Interviewer: The target is a DUF2199 domain-containing protein from Pseudonocardiaceae.

Target sequence: MSRPIICTVCNLALDAFTNEDGVTYLHTISDAMDGRDVNHEPVPVQAPAEWRGHCDFCTAGEPKFVVPAQDFTTPNAPNGFSTGDWAACQWCALLIGADRWQSVVKRAANHFQRRMGFPMPLESRISIWTLYRQLAENITGPIRPLGGDSDERG

Starting binder: MKEVFEEIKEILKKVAKGKMDYKEAKEKILEILKKHKGDNKEDKLQLEKLKRGAEKGDVKDFAWALYLKFYFKPNFQ

Here is the predicted structure of the unmutated complex.
Amino acid sequence: MSRPIICTVCNLALDAFTNEDGVTYLHTISDAMDGRDVNHEPVPVQAPAEWRGHCDFCTAGEPKFVVPAQDFTTPNAPNGFSTGDWAACQWCALLIGADRWQSVVKRAANHFQRRMGFPMPLESRISIWTLYRQLAENITGPIRPLGGDSDERG
Amino acid sequence: MKEVFEEIKEILKKVAKGKMDYKEAKEKILEILKKHKGDNKEDKLQLEKLKRGAEKGDVKDFAWALYLKFYFKPNFQ
């Protein structure tokens, strides 16, 4: 599994943008909108093996757990596929372990509303629900703590 | 770039309220992106990236695709 590129200054993921001049790494708009410190020039480095940015489910919580998953394709993803394990915050991991997927969707929708200032549209909510059902079909093992936090080699 | 994103959010809000359809929203978002020039190299690249993404976006699914680009990035790369 290839690891994402992060900024060594802020430890946040960087977007790769390819144009005629090559590849340039940019801070994400989402981190800026969430009030993260991105007011500096990006310094790209390959992320450590266990690095995770945000909870992949609610999009806001601090990642604490790994939901092991195989790769799968899905029309509900912008690039048409999901690669690798998903990271979950404490609350999403609890709900997933209890098979409370509708509650996980509600958490994502609530964070959408907080960030955007309006309720998540029904079509978007259905898309997230469908994506989570597809992930659930591709889970390969029990949820485990995100191992090797900041003291892992790499 | 914060101003650009706040303008885009207002368009997406109108779509969510049923006041604007996705085709009109896409056109308005492209207008917003074209009128801003960016004050530095990074902002110009961000605007170019957003313009290319918006032009390729499916009108039917545009609001959701834009939110996914902003918030669900690690799993979709």

Designer: All structures and outcomes here are computed predictions, with no measurements behind them.

Interviewer: Is Glu6Leu, in the binder's first helix, a favourable change?

Designer: No, it is predicted to be unfavourable. Glu6 only grazes target Met33, and the variant has no reliable pose, so contacts cannot explain the loss. The starting design remains the incumbent.

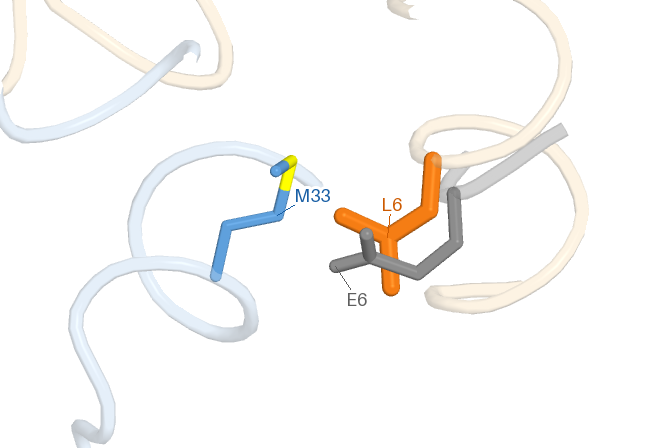
Glu6Leu overlaid on the earlier pose near target Met33, with the old side chain gray, the new one orange and target residues blue. In every panel, a dashed line is a polar contact in that particular model; only those that persist from model to model count as bonds in the text.

Interviewer: Suppose Phe5Trp, Lys49Tyr, Leu50Tyr and Tyr71Met are present. Is the binder poorer?

Designer: Yes, predicted binding is poorer, and no dependable pose emerges. Originally, binder Phe5 and Leu50 pack on target Ile29, Tyr71 rests on target Ser30 and Arg115, and Lys49 pairs with target Asp15. Tyrosine cannot keep that salt bridge, but no mutation can be singled out.

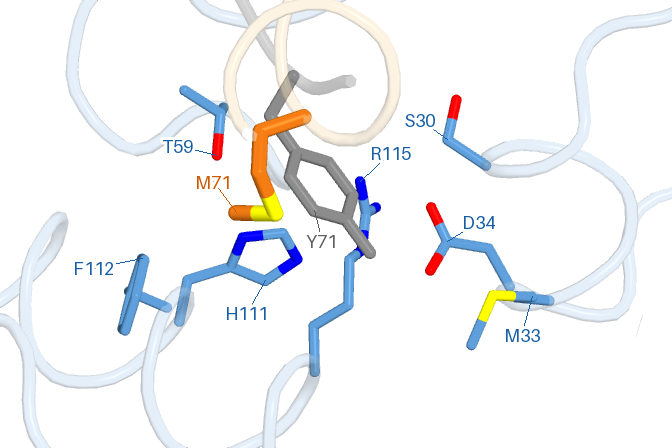
Tyr71Met near target Ser30, Thr59 and Arg115.

Interviewer: How do Phe5Tyr, Glu6Lys, Glu42Thr and Tyr71Trp look?

Designer: Very promising: predicted binding improves greatly, making this the incumbent. The pose shifts, and binder Trp71 lies against target Thr59. Tyr5 keeps target Ile29 and trades Met33 for Ala32, while Lys6 has no steady partner. Thr42 packs on target Pro42, where glutamate hydrogen-bonded to the target's His27 backbone. The credit belongs to the group.

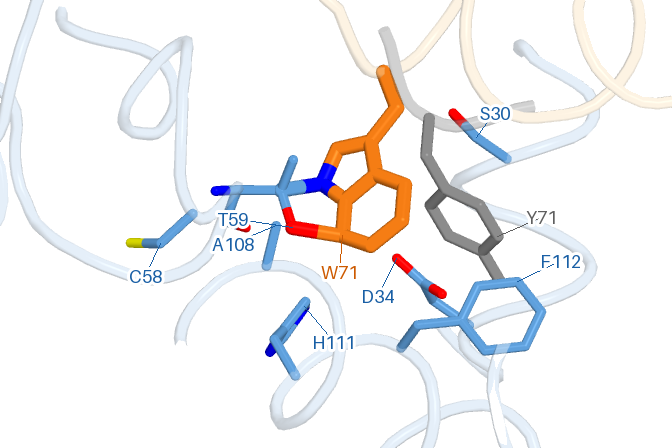
Tyr71Trp near target Thr59, Ala108 and Phe112.

Interviewer: Are Ala63Ile, Lys69Ala and Gln77Asn favourable?

Designer: Yes, they are predicted to help, and all carry forward. The pose moves again. Binder position 69 exchanges packing on target Pro78 for a backbone hydrogen bond with target Ser30. The previously unengaged position 77 hydrogen-bonds to the target backbone at Ser2 and Thr83, while position 63 still has no lasting contact. Binder Lys60 also gains a salt bridge to target Glu123.

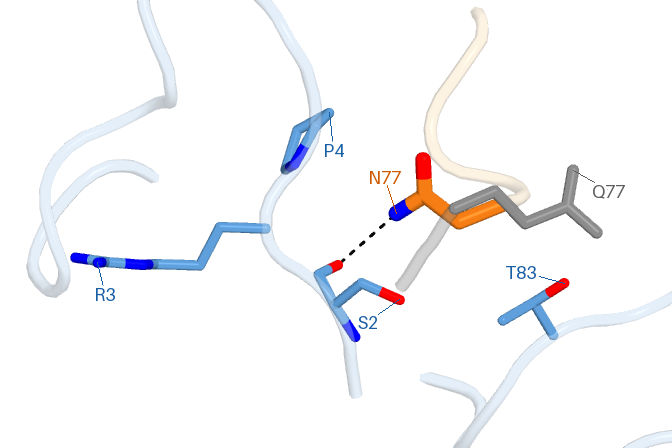
Gln77Asn near target Ser2 and Thr83.

Interviewer: With Lys9Gly, would the binder be poorer?

Designer: Yes, far poorer in the prediction. Binder Lys9 packs along target Met116 and hydrogen-bonds to its backbone. Glycine does neither, and may also loosen the first helix.

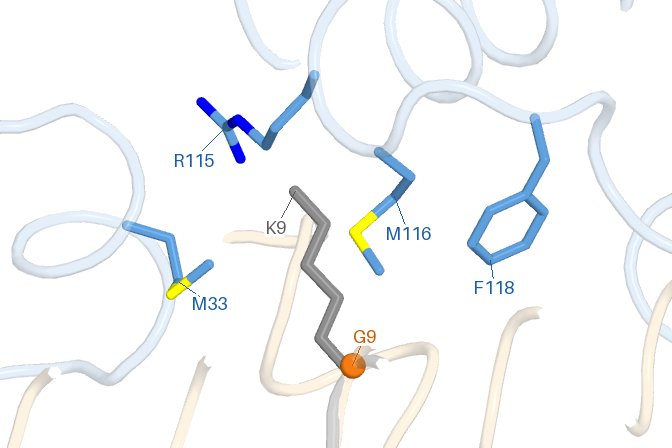
Lys9Gly near target Met116 and Phe118.

Interviewer: How does Lys9Val look?

Designer: Poor; modelled binding deteriorates. Valine merely brushes target Met33 and Phe118. Both replacements suggest that this position benefits from lysine's long reach and hydrogen-bonding tip.

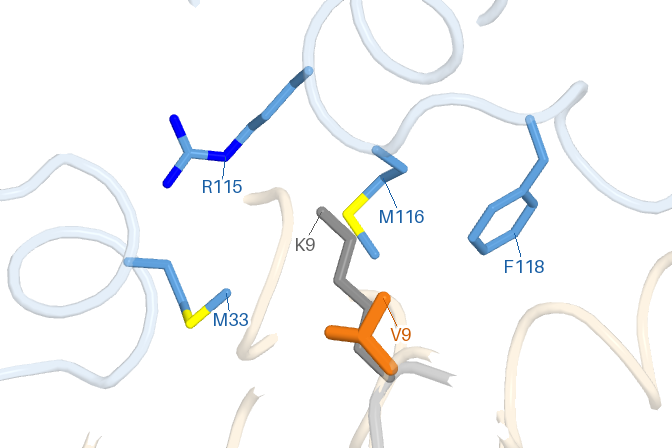
Lys9Val near target Met33, Met116 and Phe118.

Interviewer: Is Ala16Phe a favourable change?

Designer: No, it is predicted to be strongly unfavourable. The ring touches the same target residues as alanine, Phe118 and Pro121, while binder Tyr22 loses target Glu123 and binder Leu45 loses target Phe17. Extra bulk at this snug spot probably displaces the binder.

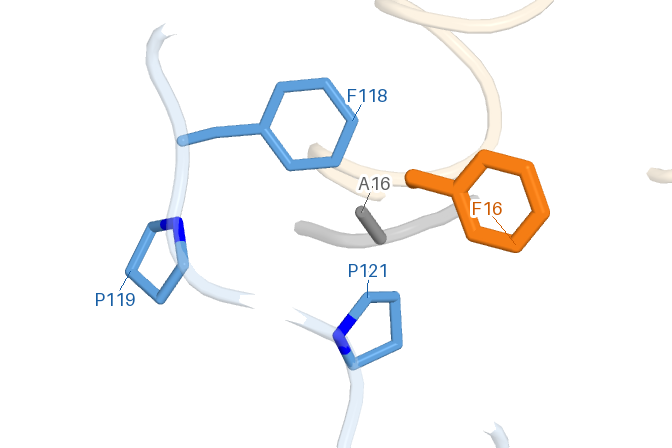
Ala16Phe near target Phe118 and Pro121.

Interviewer: Suppose we have Lys13Arg, Leu45Ile, Glu48Arg and Phe70Leu. Is binding poorer?

Designer: Yes, much poorer, as modelled. Arg13, Ile45 and Leu70 retain their predecessors' target partners. Arg48 escapes glutamate's like-charge clash with target Glu20 but gives up packing on target Phe17, which binder Arg52 also loses. Uncovering that ring may contribute, though nothing isolates it.

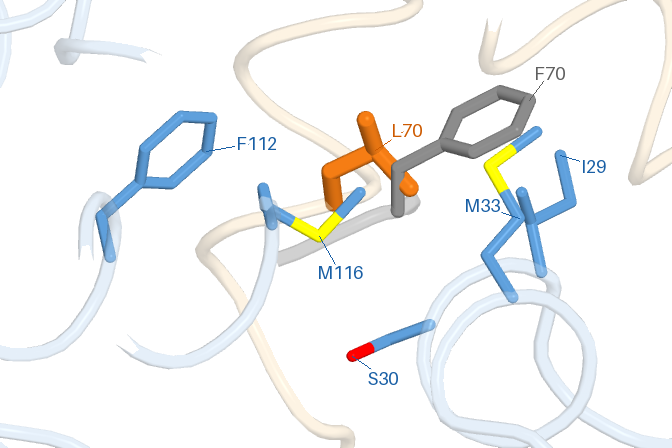
Phe70Leu near target Ile29, Met33 and Met116.

Interviewer: How do Leu45Asn, Gln46Asn and Trp64Val look?

Designer: Very poor; predicted binding falls sharply. In the third helix, Asn45 leaves target Phe17 and Thr24 for Leu26, and the shorter Asn46 loses glutamine's bond to the target's His27 backbone. In the fourth, Trp64 covers target Ser124, Ser127 and Ile128 and bonds to the Asn76 backbone, whereas valine reaches only target Glu123.

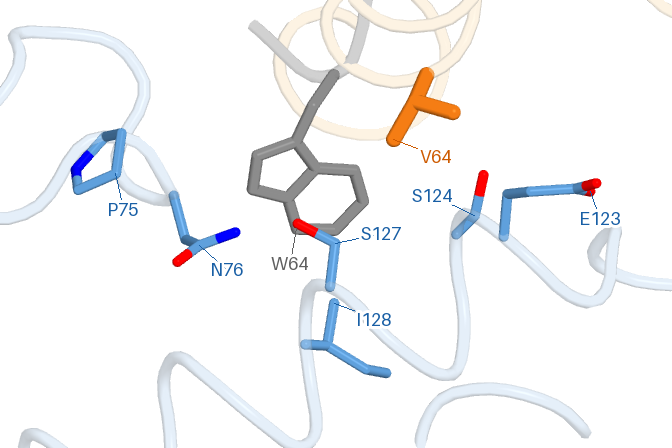
Trp64Val near target Asn76, Glu123 and Ile128.

Interviewer: Is Pro74Gly, in the binder's tail, favourable?

Designer: Yes, the prediction is favourable, and it joins the incumbent. Proline packs on target Thr28, while glycine touches little. Its neighbours gain, however: binder Lys73 and Asn75 form backbone hydrogen bonds with target Thr59 and Asp56, respectively. Flexibility probably lets the tail settle, outweighing hydrogen bonds lost by binder Tyr22 and Trp71.

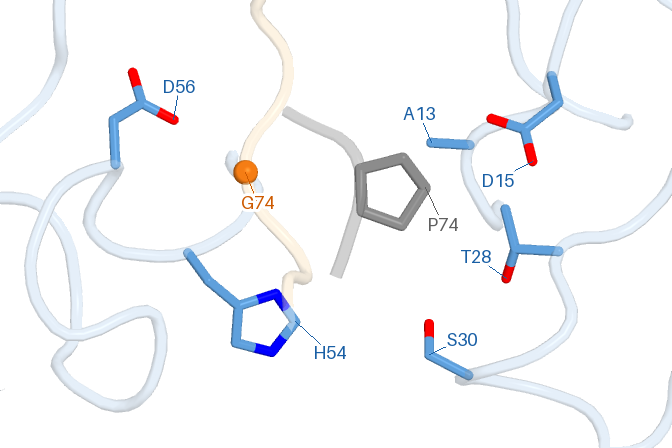
Pro74Gly near target Thr28, His54 and Asp56.

Interviewer: Would Trp64Tyr, Tyr67Ile and Trp71Phe make a poorer binder?

Designer: Yes, a far poorer one is predicted. Tyr64 bonds to target Glu123 but abandons tryptophan's whole patch. Ile67 loses target Phe118, and Phe71 no longer packs on target Arg115, Met116 or Ile128. The smaller side chains probably leave this largely hydrophobic surface underfilled.

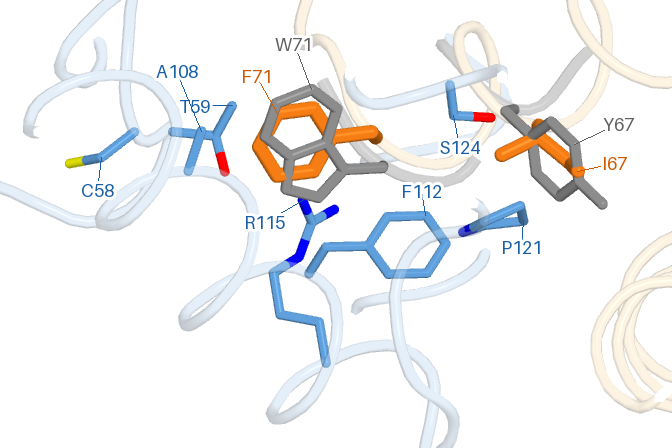
Trp71Phe and Tyr67Ile near target Thr59, Phe112 and Pro121.

Interviewer: How do Tyr22Pro, Asn75Phe, Phe76Leu and Asn77Gln look?

Designer: Very poor; computed binding drops steeply. Phe75 finds target Trp86 and Leu131 but forfeits the bond to target Asp56. Leu76 loses phenylalanine's packing on target Asp56, Pro78 and Trp86. Gln77 settles on target Phe81. Tyr22 has little contact to lose, but proline could distort the second helix.

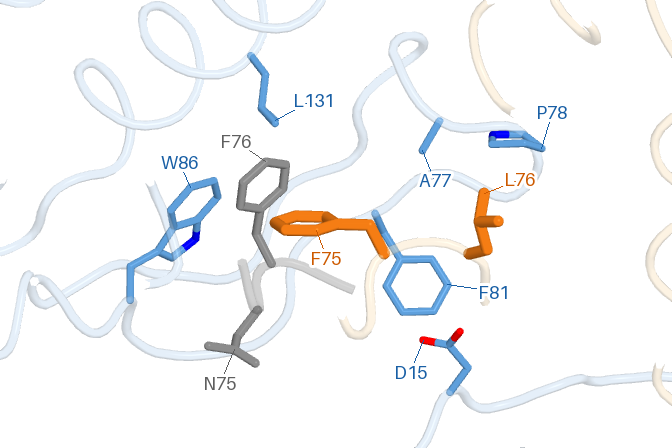
Phe76Leu and Asn75Phe near target Pro78, Trp86 and Leu131, with the old binder overlaid on the new pose.

Interviewer: Are Leu45Ala, Lys73Pro, Asn75Met and Phe76Leu favourable?

Designer: No, they are predicted to be highly unfavourable. Ala45 keeps target Thr24 but loses Phe17. Pro73 lacks lysine's charge and backbone NH, and the salt bridges to target Asp31 and Asp34 vanish along with the bond to Thr59. Met75 and Leu76 have no steady partners, so much of the tail lets go.

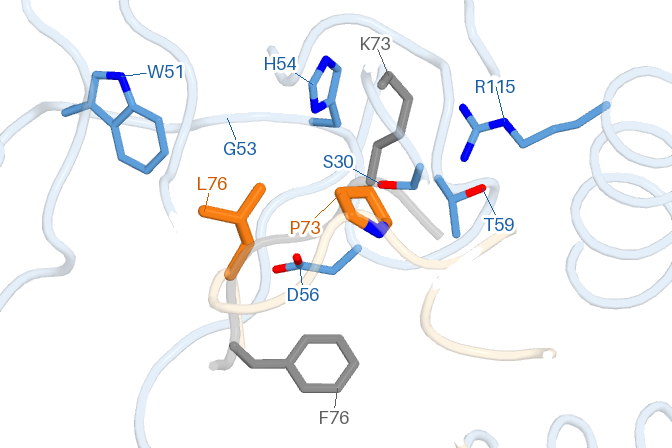
Phe76Leu and Lys73Pro near target His54, Asp56 and Thr59.

Interviewer: Suppose Lys49Arg is present. Is the binder poorer?

Designer: No, it is predicted to be about as good, and the incumbent stays. Arginine preserves both the salt bridge to target Asp15 and the packing on target Phe17, so either long, positive side chain seems to suit.

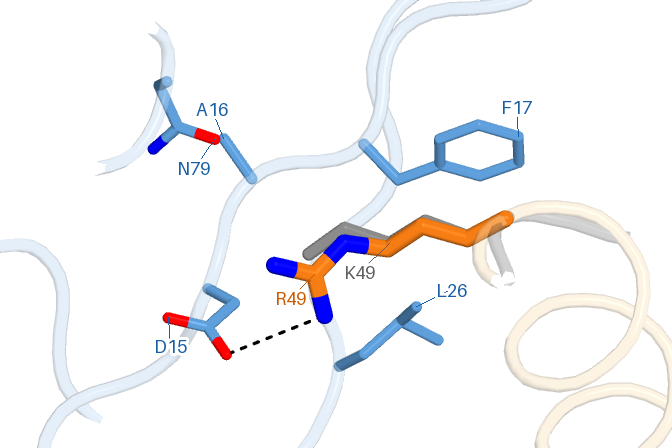
Lys49Arg near target Asp15 and Phe17.

Interviewer: How do Glu48Asp, Asp61Glu, Trp64Phe and Phe70Leu look?

Designer: Very poor; predicted binding deteriorates greatly. The shorter Asp48 loses target Phe17 and Asn19, and binder Lys49 and Arg52 lose their salt bridges. Phe64, lacking tryptophan's NH, gives up the bond to target Asn76 as well as packing on Ile128. Leu70 keeps its partners, and position 61 goes from slight contact to none.

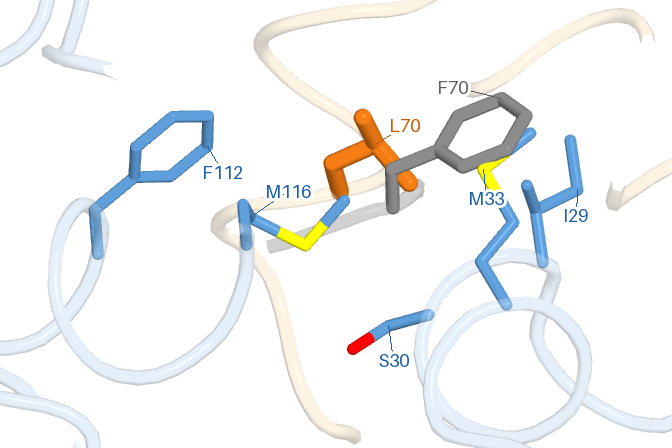
Phe70Leu near target Ile29, Ser30 and Met116.

Interviewer: Are Glu48Phe, Tyr67Arg and Phe76His favourable?

Designer: No, the prediction is strongly unfavourable, with no trustworthy pose. Binder Tyr67 normally lies on target Phe112, Phe118 and Pro121, where a charge may fit badly. Glu48's hydrogen bond to target Asn19 and Phe76's packing are also at stake, so the cause is unresolved.

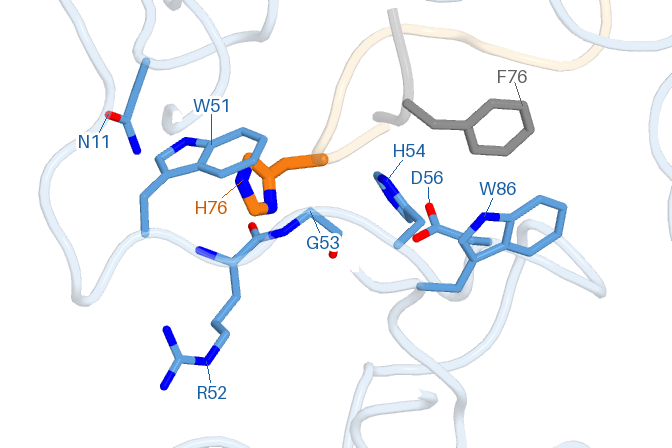
Phe76His overlaid on the earlier pose near target Asp56 and Trp86.

Interviewer: With Leu12Arg, Glu48Gln and Phe70Met, is the binder poorer?

Designer: Yes, far poorer by prediction, again without a reliable pose. In the incumbent, Leu12 only skims target Phe118, Glu48 lies on target Phe17, and Phe70 packs on target Ile29, Met33 and Met116. These contacts do not reveal which change matters.

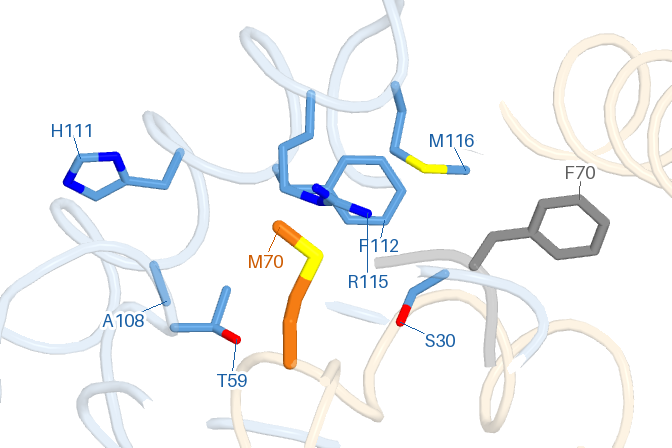
Phe70Met overlaid on the earlier pose near target Phe112, Arg115 and Met116.

Interviewer: How does Ala65Lys look?

Designer: Unremarkable, with predicted binding about unchanged, so it is not kept. Where alanine has no steady contact, lysine bonds to the target's Ala77 backbone and packs on Pro78. Binder Asn75 loses target Pro4, perhaps offsetting that gain.

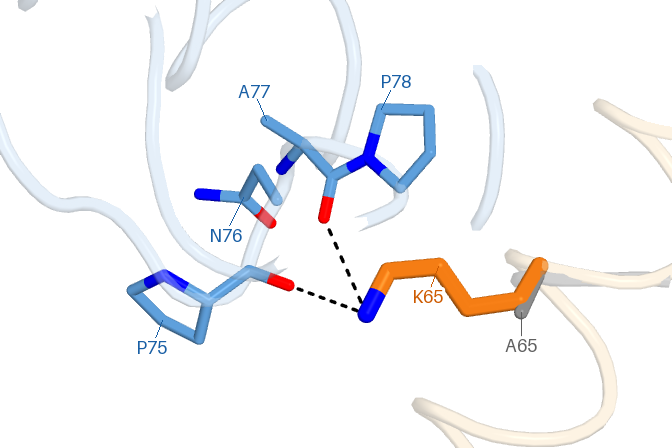
Ala65Lys near target Ala77 and Pro78.

Interviewer: Which design is best overall?

Designer: The one carrying Phe5Tyr, Glu6Lys, Glu42Thr, Ala63Ile, Lys69Ala, Tyr71Trp, Pro74Gly and Gln77Asn. It is predicted to bind far better than the start, with a confidently modelled interface.

Final binder: MKEVYKEIKEILKKVAKGKMDYKEAKEKILEILKKHKGDNKTDKLQLEKLKRGAEKGDVKDFIWALYLAFWFKGNFN

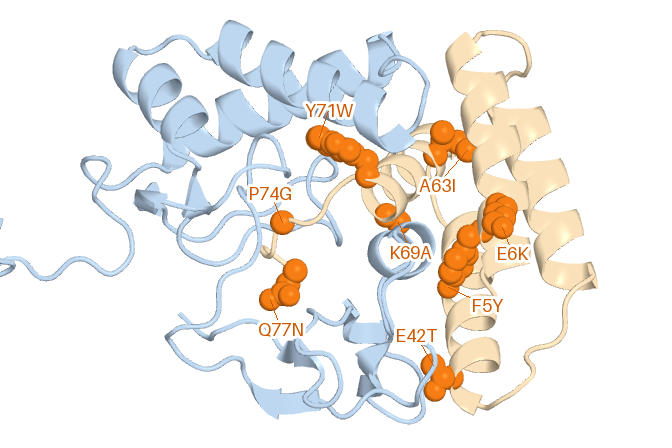
The final complex, with the target pale blue, the binder pale orange and side chains differing from the start as orange spheres.

Interviewer: What does this target want from a binder?

Designer: The predictions favour large aromatics on the binder's fourth helix: Trp64 over target Ser124 and Ile128, Tyr67 against target Phe112 and Phe118, Phe70 on target Met33 and Met116, and Trp71 between target Thr59 and Phe112. On the third helix, Leu45 and Glu48 cover target Phe17, while positive residues at 49 and 52 meet target Asp15 and Glu20. In the tail, Lys73 pairs with target Asp31 and Asp34, Asn75 bonds to target Asp56, and Phe76 packs on target Trp86. Most of these preferences are inferred from grouped mutations.

Single mutations give firmer evidence, favouring a long lysine at binder position 9, a small residue at 16, flexible glycine at 74, and lysine or arginine at 49. The predictions argue against shortening Lys9, adding bulk at 16, putting leucine at 6 and, more tentatively, shrinking the aromatics or stripping the tail's polar contacts.